The binder covers a surface of YoeB, a putative mRNA interferase from Enterobacterales, that spans an acidic stretch of helix, a largely nonpolar patch of strand and loops rich in histidine and tyrosine.

Target sequence: MTPRITPEAQADIDFWKQNDPKVKQKIDTLVRDALEHPFQGLGKPEALKHHKPLWSRRITKEHRLVYYIKDDSLIIVSCRYHYVNL

Starting minibinder, 93 residues: MTVREKFRRQARRFFRAVREHRRLLRLAEEKAGRGRPPTPELAVRFWLADKYRKLALEYYRRFRRTGSERDYLIFRALAEKYIKVVRRLAAAV

Predicted structure:
Amino acid sequence: MTPRITPEAQADIDFWKQNDPKVKQKIDTLVRDALEHPFQGLGKPEALKHHKPLWSRRITKEHRLVYYIKDDSLIIVSCRYHYVNL
Amino acid sequence: MTVREKFRRQARRFFRAVREHRRLLRLAEEKAGRGRPPTPELAVRFWLADKYRKLALEYYRRFRRTGSERDYLIFRALAEKYIKVVRRLAAAV
Repeated sequence: MTPRITPEAQADIDFWKQNDPKVKQKIDTLVRDALEHPFQGLGKPEALKHHKPLWSRRITKEHRLVYYIKDDSLIIVSCRYHYVNL
Repeated sequence: MTVREKFRRQARRFFRAVREHRRLLRLAEEKAGRGRPPTPELAVRFWLADKYRKLALEYYRRFRRTGSERDYLIFRALAEKYIKVVRRLAAAV
């Protein structure tokens, strides 16, 4: 499975590289795990019921890794913020 | 320029993007009604837009209560992310 990063997710990754390398490292770990098994494993993976095909994994209390699968690619959409009332 | 003047300027930019976002939703719904449903990619971009709209609006309201430069700066950062996502939507719809 091939990782792909949207421009918005790349901006989030650049933010974490600059501001909190430990969070960046956690994101890398979650992405690697999701490439091997996209729907189970680290970070309590959950489908976003009202936003198919999106999946979410916990980075921290305040931040989520959000992604979907298409054509054997893991597409990273966002890795900053968590809006609980979406 | 004062923080309050900067806030009003940013808020005008933000709410212009809110109107454009609504227009794009209607256009996408019209296309879906004609048998052209959104691709997964387009649906995800609408999700991102809605996320940043809600976050920016939260800090818009906080600044109106507090007047603090910190709340203005957070609102500005979120609003600019939102504006970028809406611009990308406009190119895709």

At the start, binder helix 2 lies across target V77 and Y81, while helix 3 reaches target E8 and D12. Below, target residues are marked as such, and all others belong to the binder. Every structure and binding effect here is computed, not measured. Each mutant is made from and compared with the current lead, initially the starting design.

## Mutant 1

What does W47L, in helix 2, do to predicted binding?

Result: It is predicted to be neutral and is not kept. Leucine retains tryptophan's contacts with target H51, L54, V66 and L86, and trades target V77 for Y83. A smaller nonpolar side chain can apparently serve this patch.

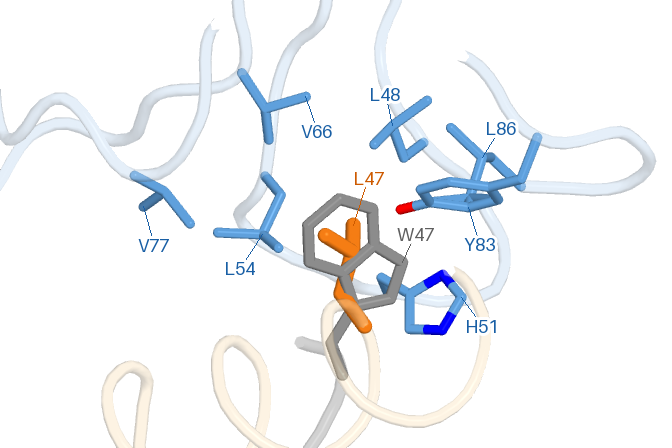
W47L near target H51, L54, V66 and V77, with the old side chain gray, the new one orange and target residues blue. Throughout, dashed lines are the polar contacts of just the one model drawn; the text goes by what most predictions agree on, which may be fewer bonds.

## Mutant 2

How does W47T fare together with K54I?

Result: The mutant is a far poorer predicted binder, with no reliable placement on YoeB. Threonine may be too short and polar for the W47 patch, but K54, which lay against target Y83 and L86, changes too, so either could be responsible.

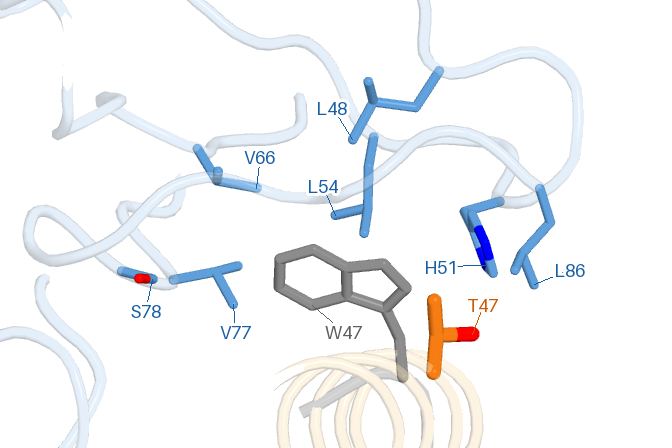
W47T among target H51, L54, V66 and V77.

## Mutant 3

What follows from combining V44N and K54R?

Result: The pair ranks much worse, and its bound position is uncertain. V44 rests on target Y68 and V77, where burying a polar amide could be costly. The share due to K54R is unknown.

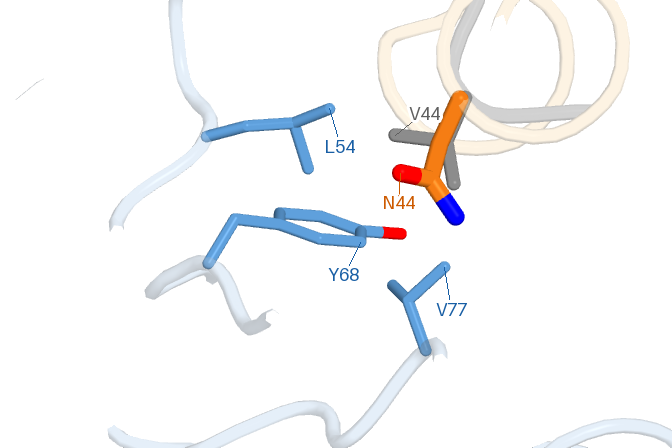
V44N, overlaid on the earlier design's pose, with target L54, Y68 and V77.

## Mutant 4

Do K51M and E58A help or hurt?

Result: The modelled interaction gets stronger, and this becomes the current lead. K51 hydrogen-bonded to target S78 and the backbone of target R80, whereas methionine only grazes them. E58 merely brushed target Y83; now A58 and its neighbor Y59 meet target L86. Shedding two charges near nonpolar surface may outweigh the lost hydrogen bonds, though neither substitution can be credited alone.

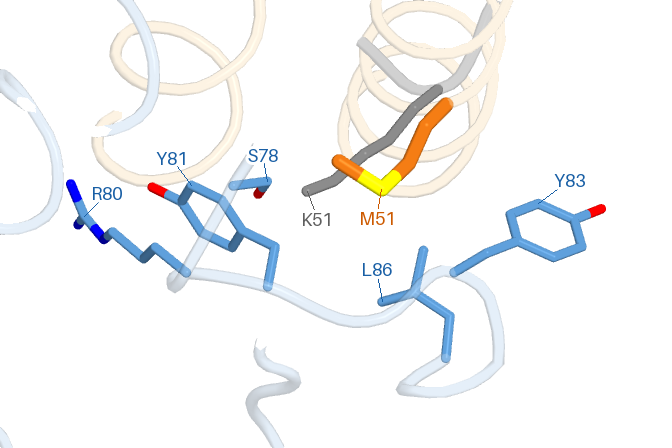
K51M beside target S78, R80, Y81 and Y83.

## Mutant 5

What happens when K81F puts an aromatic ring on helix 3?

Result: It is predicted to be strongly deleterious, and no dependable complex emerges. K81 forms a salt bridge with target D12 and leans on target Y81. Phenylalanine cannot pair with the aspartate and probably suits this polar edge poorly.

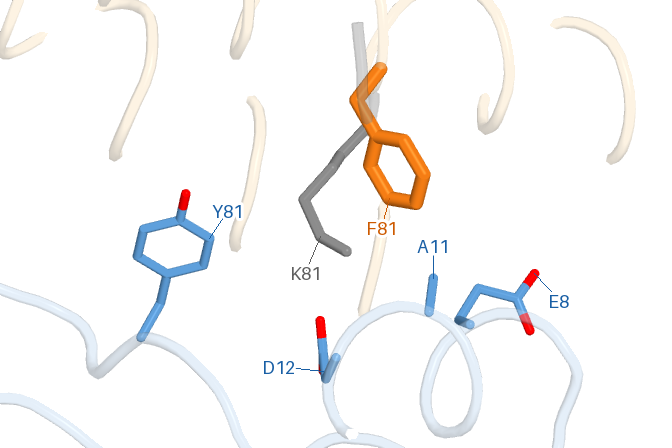
K81F with target E8, A11, D12 and Y81.

## Mutant 6

How does L55D, in helix 2, compare with the current lead?

Result: It ranks far worse and cannot be placed with confidence. L55 nestles against target Y81, Y83 and L86. Aspartate would likely give up water there without gaining a compensating positive charge.

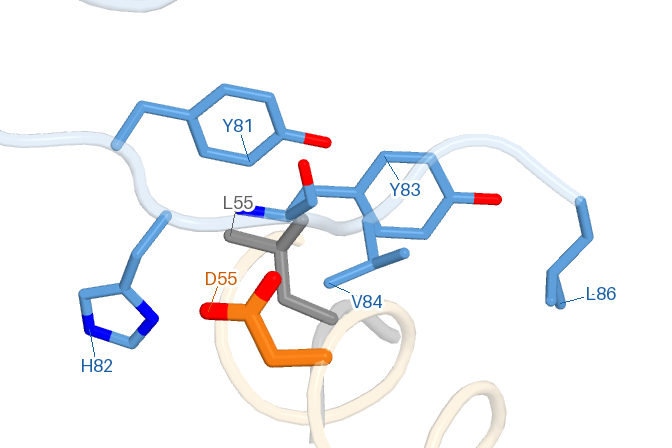
L55D facing target Y81, Y83 and L86.

## Mutant 7

What is the effect of replacing a ring with an amide in Y52N?

Result: The modelled interaction gets much weaker. Y52 only skims target E8, D12, S78 and Y81, and asparagine makes no lasting contact. Elsewhere, R45 loses its salt bridge to target E8, L48 leaves target V77, and L55 leaves target Y83. The ring may therefore help seat the whole helix.

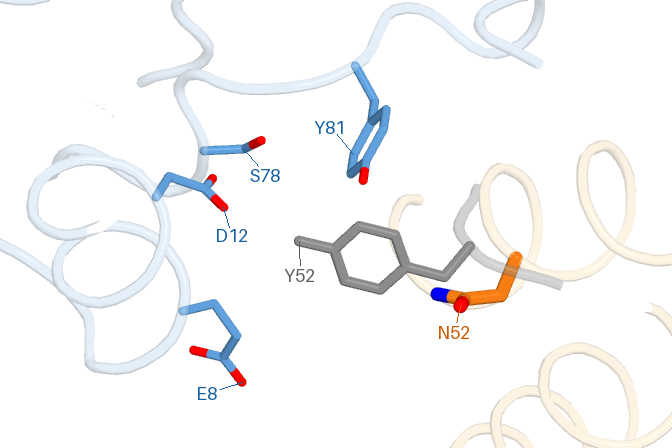
Y52N near target E8, D12, S78 and Y81.

## Mutant 8

How do R45K and K81E perform as a pair?

Result: They give a much poorer predicted binder with no trustworthy bound arrangement. R45 was paired with target E8, and K81 with target D12. R45K preserves its charge while K81E reverses it, making repulsion from target D12 a plausible but unisolated cause.

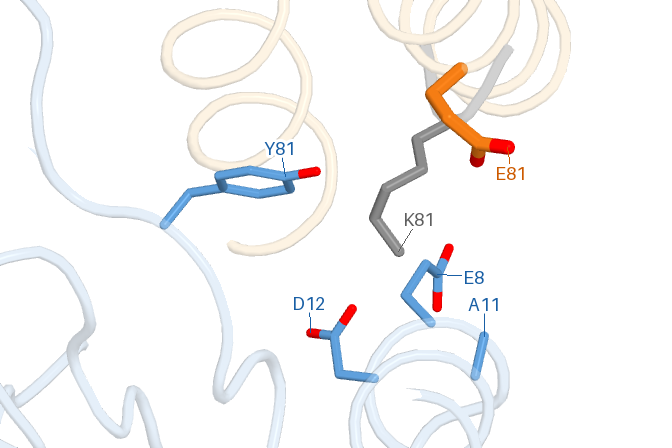
K81E alongside target E8, D12 and Y81.

## Mutant 9

What do two isoleucines, A43I and L55I, do on helix 2?

Result: Together they are predicted to be beneficial, and both enter the current lead. A43 had no stable contact, while I43 just reaches target K52. I55 holds on to target Y81 and Y83 but not L86. These small shifts do not clearly explain the gain.

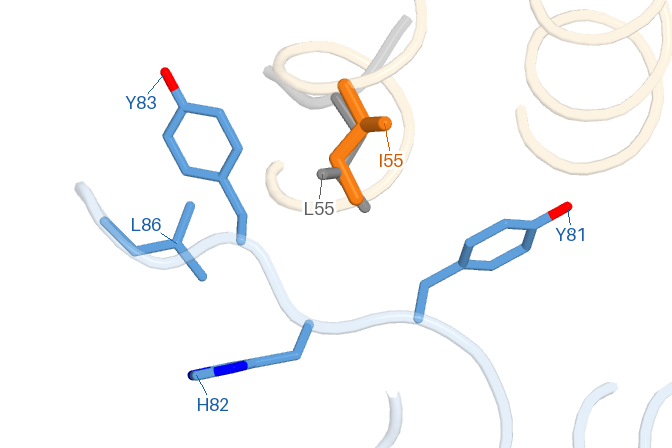
L55I with target Y81, H82, Y83 and L86.

## Mutant 10

Where does the smaller side chain of V44A rank?

Result: It ranks far better and becomes the current lead. Alanine still touches target Y68 and V77, giving up only target L54. Meanwhile P40 gains target P53 and Y68, and I43 gains target H51. Less bulk seems to let this end of the helix settle closer.

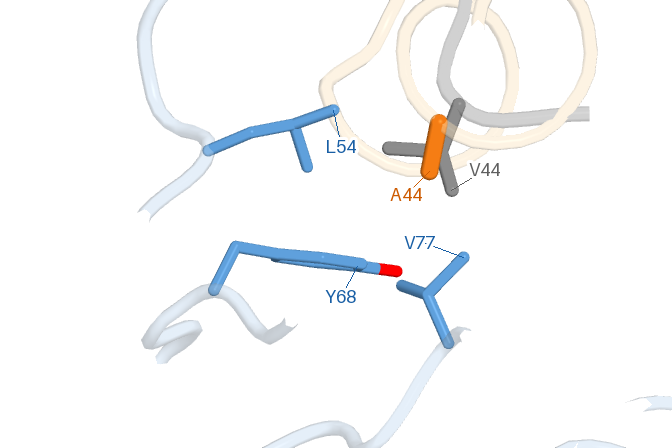
V44A against target L54, Y68 and V77.

## Mutant 11

How does the interface respond to L78K in helix 3?

Result: The modelled interaction gets weaker. Leucine's packing against target Y81 gives way to a hydrogen bond, but lysine also brings a positive charge near target R80. K54 and I55 both lose target Y83. Repulsion and lost packing probably cost more than the new bond returns.

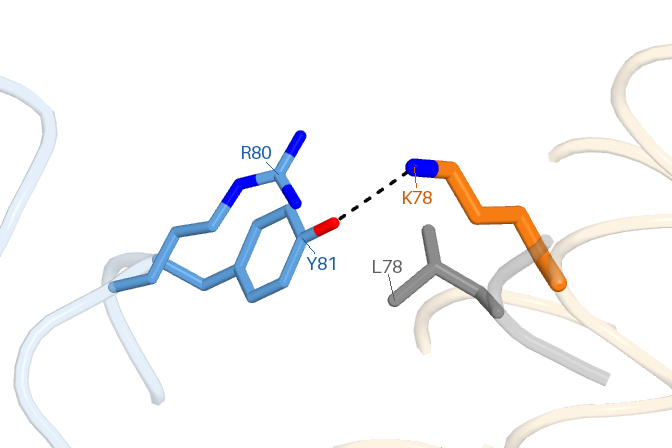
L78K next to target R80 and Y81.

## Mutant 12

What comes of R88Y, farther along helix 3?

Result: It ranks about the same and is not carried forward. Arginine's salt bridge to target E8 disappears, and tyrosine finds no regular partner. A salt bridge from E41 to target K70 and added packing of R45 on target E8 may compensate.

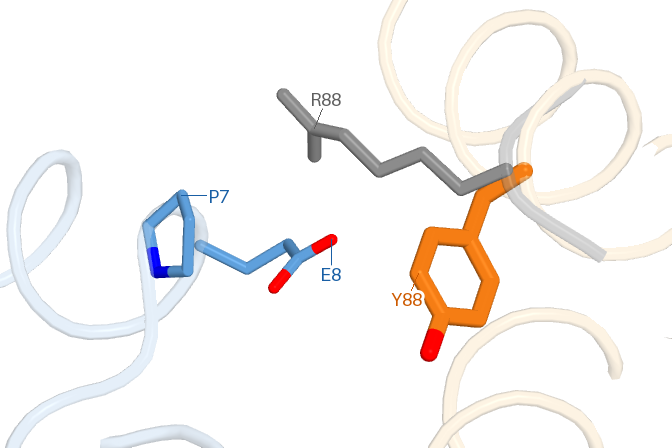
R88Y near target P7 and E8.

## Mutant 13

What is predicted for P40G with K81R?

Result: The mutant is a poorer predicted binder. Glycine scarcely reaches target P53 and Y68, on which proline sat. Arginine bridges to target D12, unlike K81 in the current lead, but loses the packing on target Y81 and remains near the like-charged target R80. Either loss of packing could contribute.

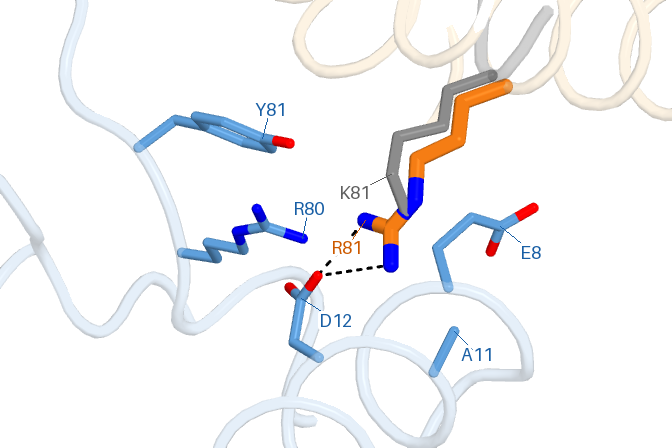
K81R among target D12, R80 and Y81.

## Mutant 14

How do E41Y and W47M affect the design?

Result: The combination is predicted to be highly deleterious, leaving the binding geometry unresolved. E41 had only a glancing contact with target Y68, while W47 filled a broad patch including target L48, H51, L54 and V66. Losing the ring is a tempting explanation, but W47L was tolerated, so methionine's fit or the new tyrosine may matter.

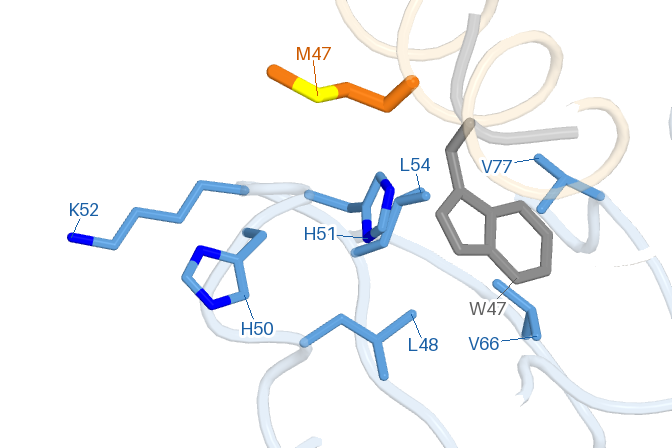
W47M with target L48, H51, L54 and V66.

## Mutant 15

What happens when E29R accompanies the reversion I55L?

Result: The modelled interaction is essentially unchanged, and the current lead stays. Position 29, in helix 1, has no persistent contact in either form, and leucine covers target Y81 and Y83 as isoleucine does. This hints that A43I mattered more in mutant 9, without proving it.

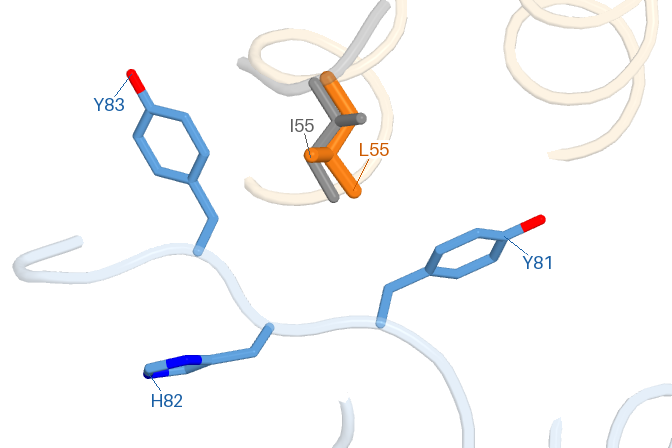
I55L beside target Y81, H82 and Y83.

## Mutant 16

Where do L48V and Y52S, one helical turn apart, leave the ranking?

Result: The mutant ranks much worse. Valine keeps target E8 but loses target V77, and serine gives up tyrosine's contact with target Y81. W47 also slips off target V77, and K54 and I55 off target Y83. The pattern resembles Y52N, although L48V may add to it.

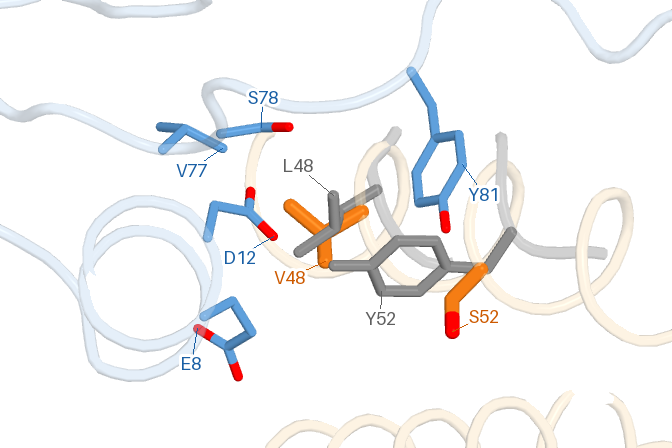
L48V and Y52S with target E8, V77 and Y81.

## Mutant 17

Does exchanging one basic residue for another, R88K, matter?

Result: It is predicted to be neutral, so R88 remains. Lysine preserves the salt bridge to target E8 without arginine's extra packing. Taken with R88Y, this suggests a permissive position.

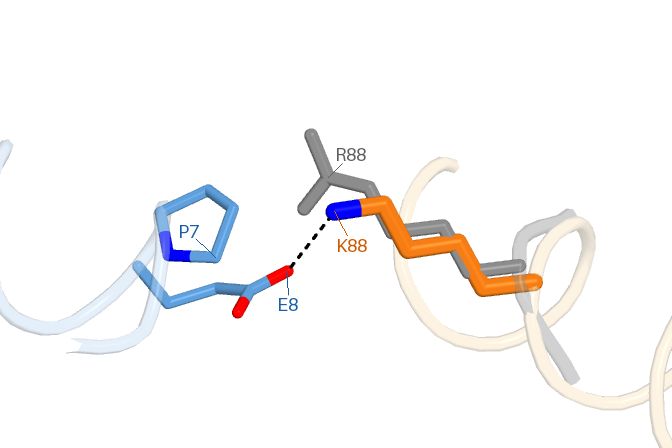
R88K beside target P7 and E8.

## Mutant 18

How does I43W behave alongside K81M?

Result: The pair ranks worse. Tryptophan keeps isoleucine's contact with target H51 but loses target P53. Methionine removes the charge near target R80, yet leaves target Y81 and only brushes target E8 and A11. The two effects cannot be separated.

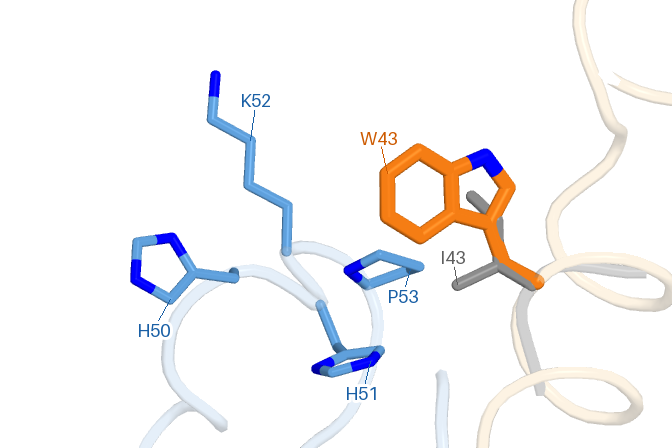
I43W by target H50, H51, K52 and P53.

## Mutant 19

What is the outcome of A44I combined with R88G?

Result: This is a far poorer predicted binder. I44 reaches target L54, but P40 loses target P53 and Y68, and I43 loses target H51, undoing the contacts gained with V44A. Glycine also drops the salt bridge to target E8. Since R88Y lost that bridge at no evident cost, bulk at 44 is the likelier cause, though glycine could destabilize helix 3.

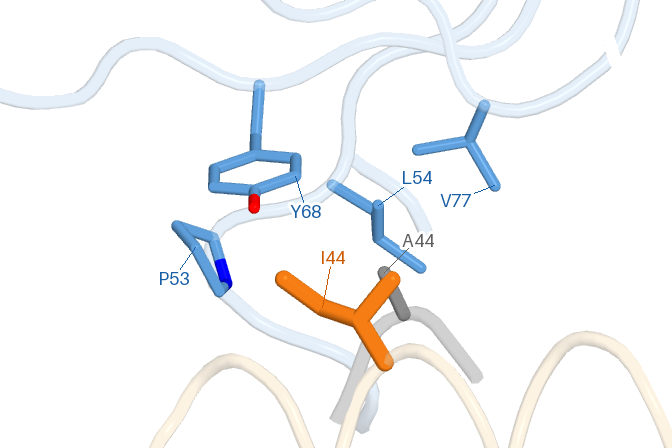
A44I with target P53, L54, Y68 and V77.

## What YoeB wants from a binder

The best design is mutant 10, which carries A43I, V44A, K51M, L55I and E58A. It ranks far better than the start, and its interface is predicted with confidence.

Final sequence: MTVREKFRRQARRFFRAVREHRRLLRLAEEKAGRGRPPTPELIARFWLADMYRKIALAYYRRFRRTGSERDYLIFRALAEKYIKVVRRLAAAV

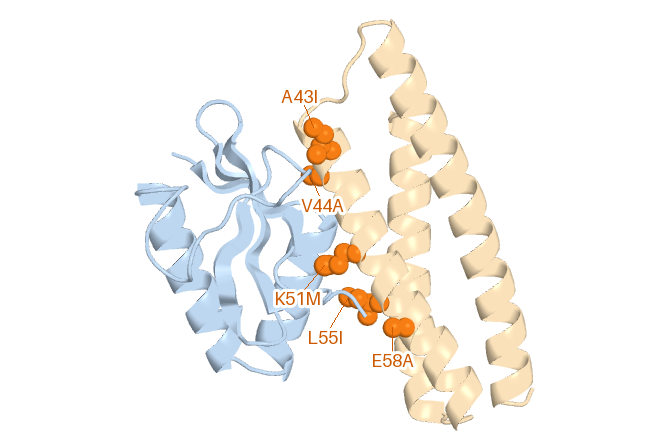
The final complex, with the target pale blue, the binder pale orange and side chains that differ from the start as orange spheres.

The predictions favor a close-fitting, mostly nonpolar face on helix 2. The clearest preference is for a small residue, alanine, at 44, opposite target Y68 and V77, flanked by P40 and I43 against the target's H51 and P53 loop. Position 47 accepts tryptophan or leucine in the patch around target L54 and V66.

Around target Y81 and Y83, the favored side chains are tyrosine at 52, leucine or isoleucine at 55, and leucine at 78. The uncharged pair M51 and A58 is preferred to lysine and glutamate. At the acidic edge, R45 and R88 pair with target E8, although 88 tolerates lysine or tyrosine. Lysine is the safest choice at 81: every mutant replacing it ranks worse, though only K81F is tested alone.

The predictions argue against bulk at 44, small polar residues at 52, an acid at 55, a positive charge at 78 and phenylalanine at 81. A side chain is best judged by how the surrounding interface responds as well as by its own contacts.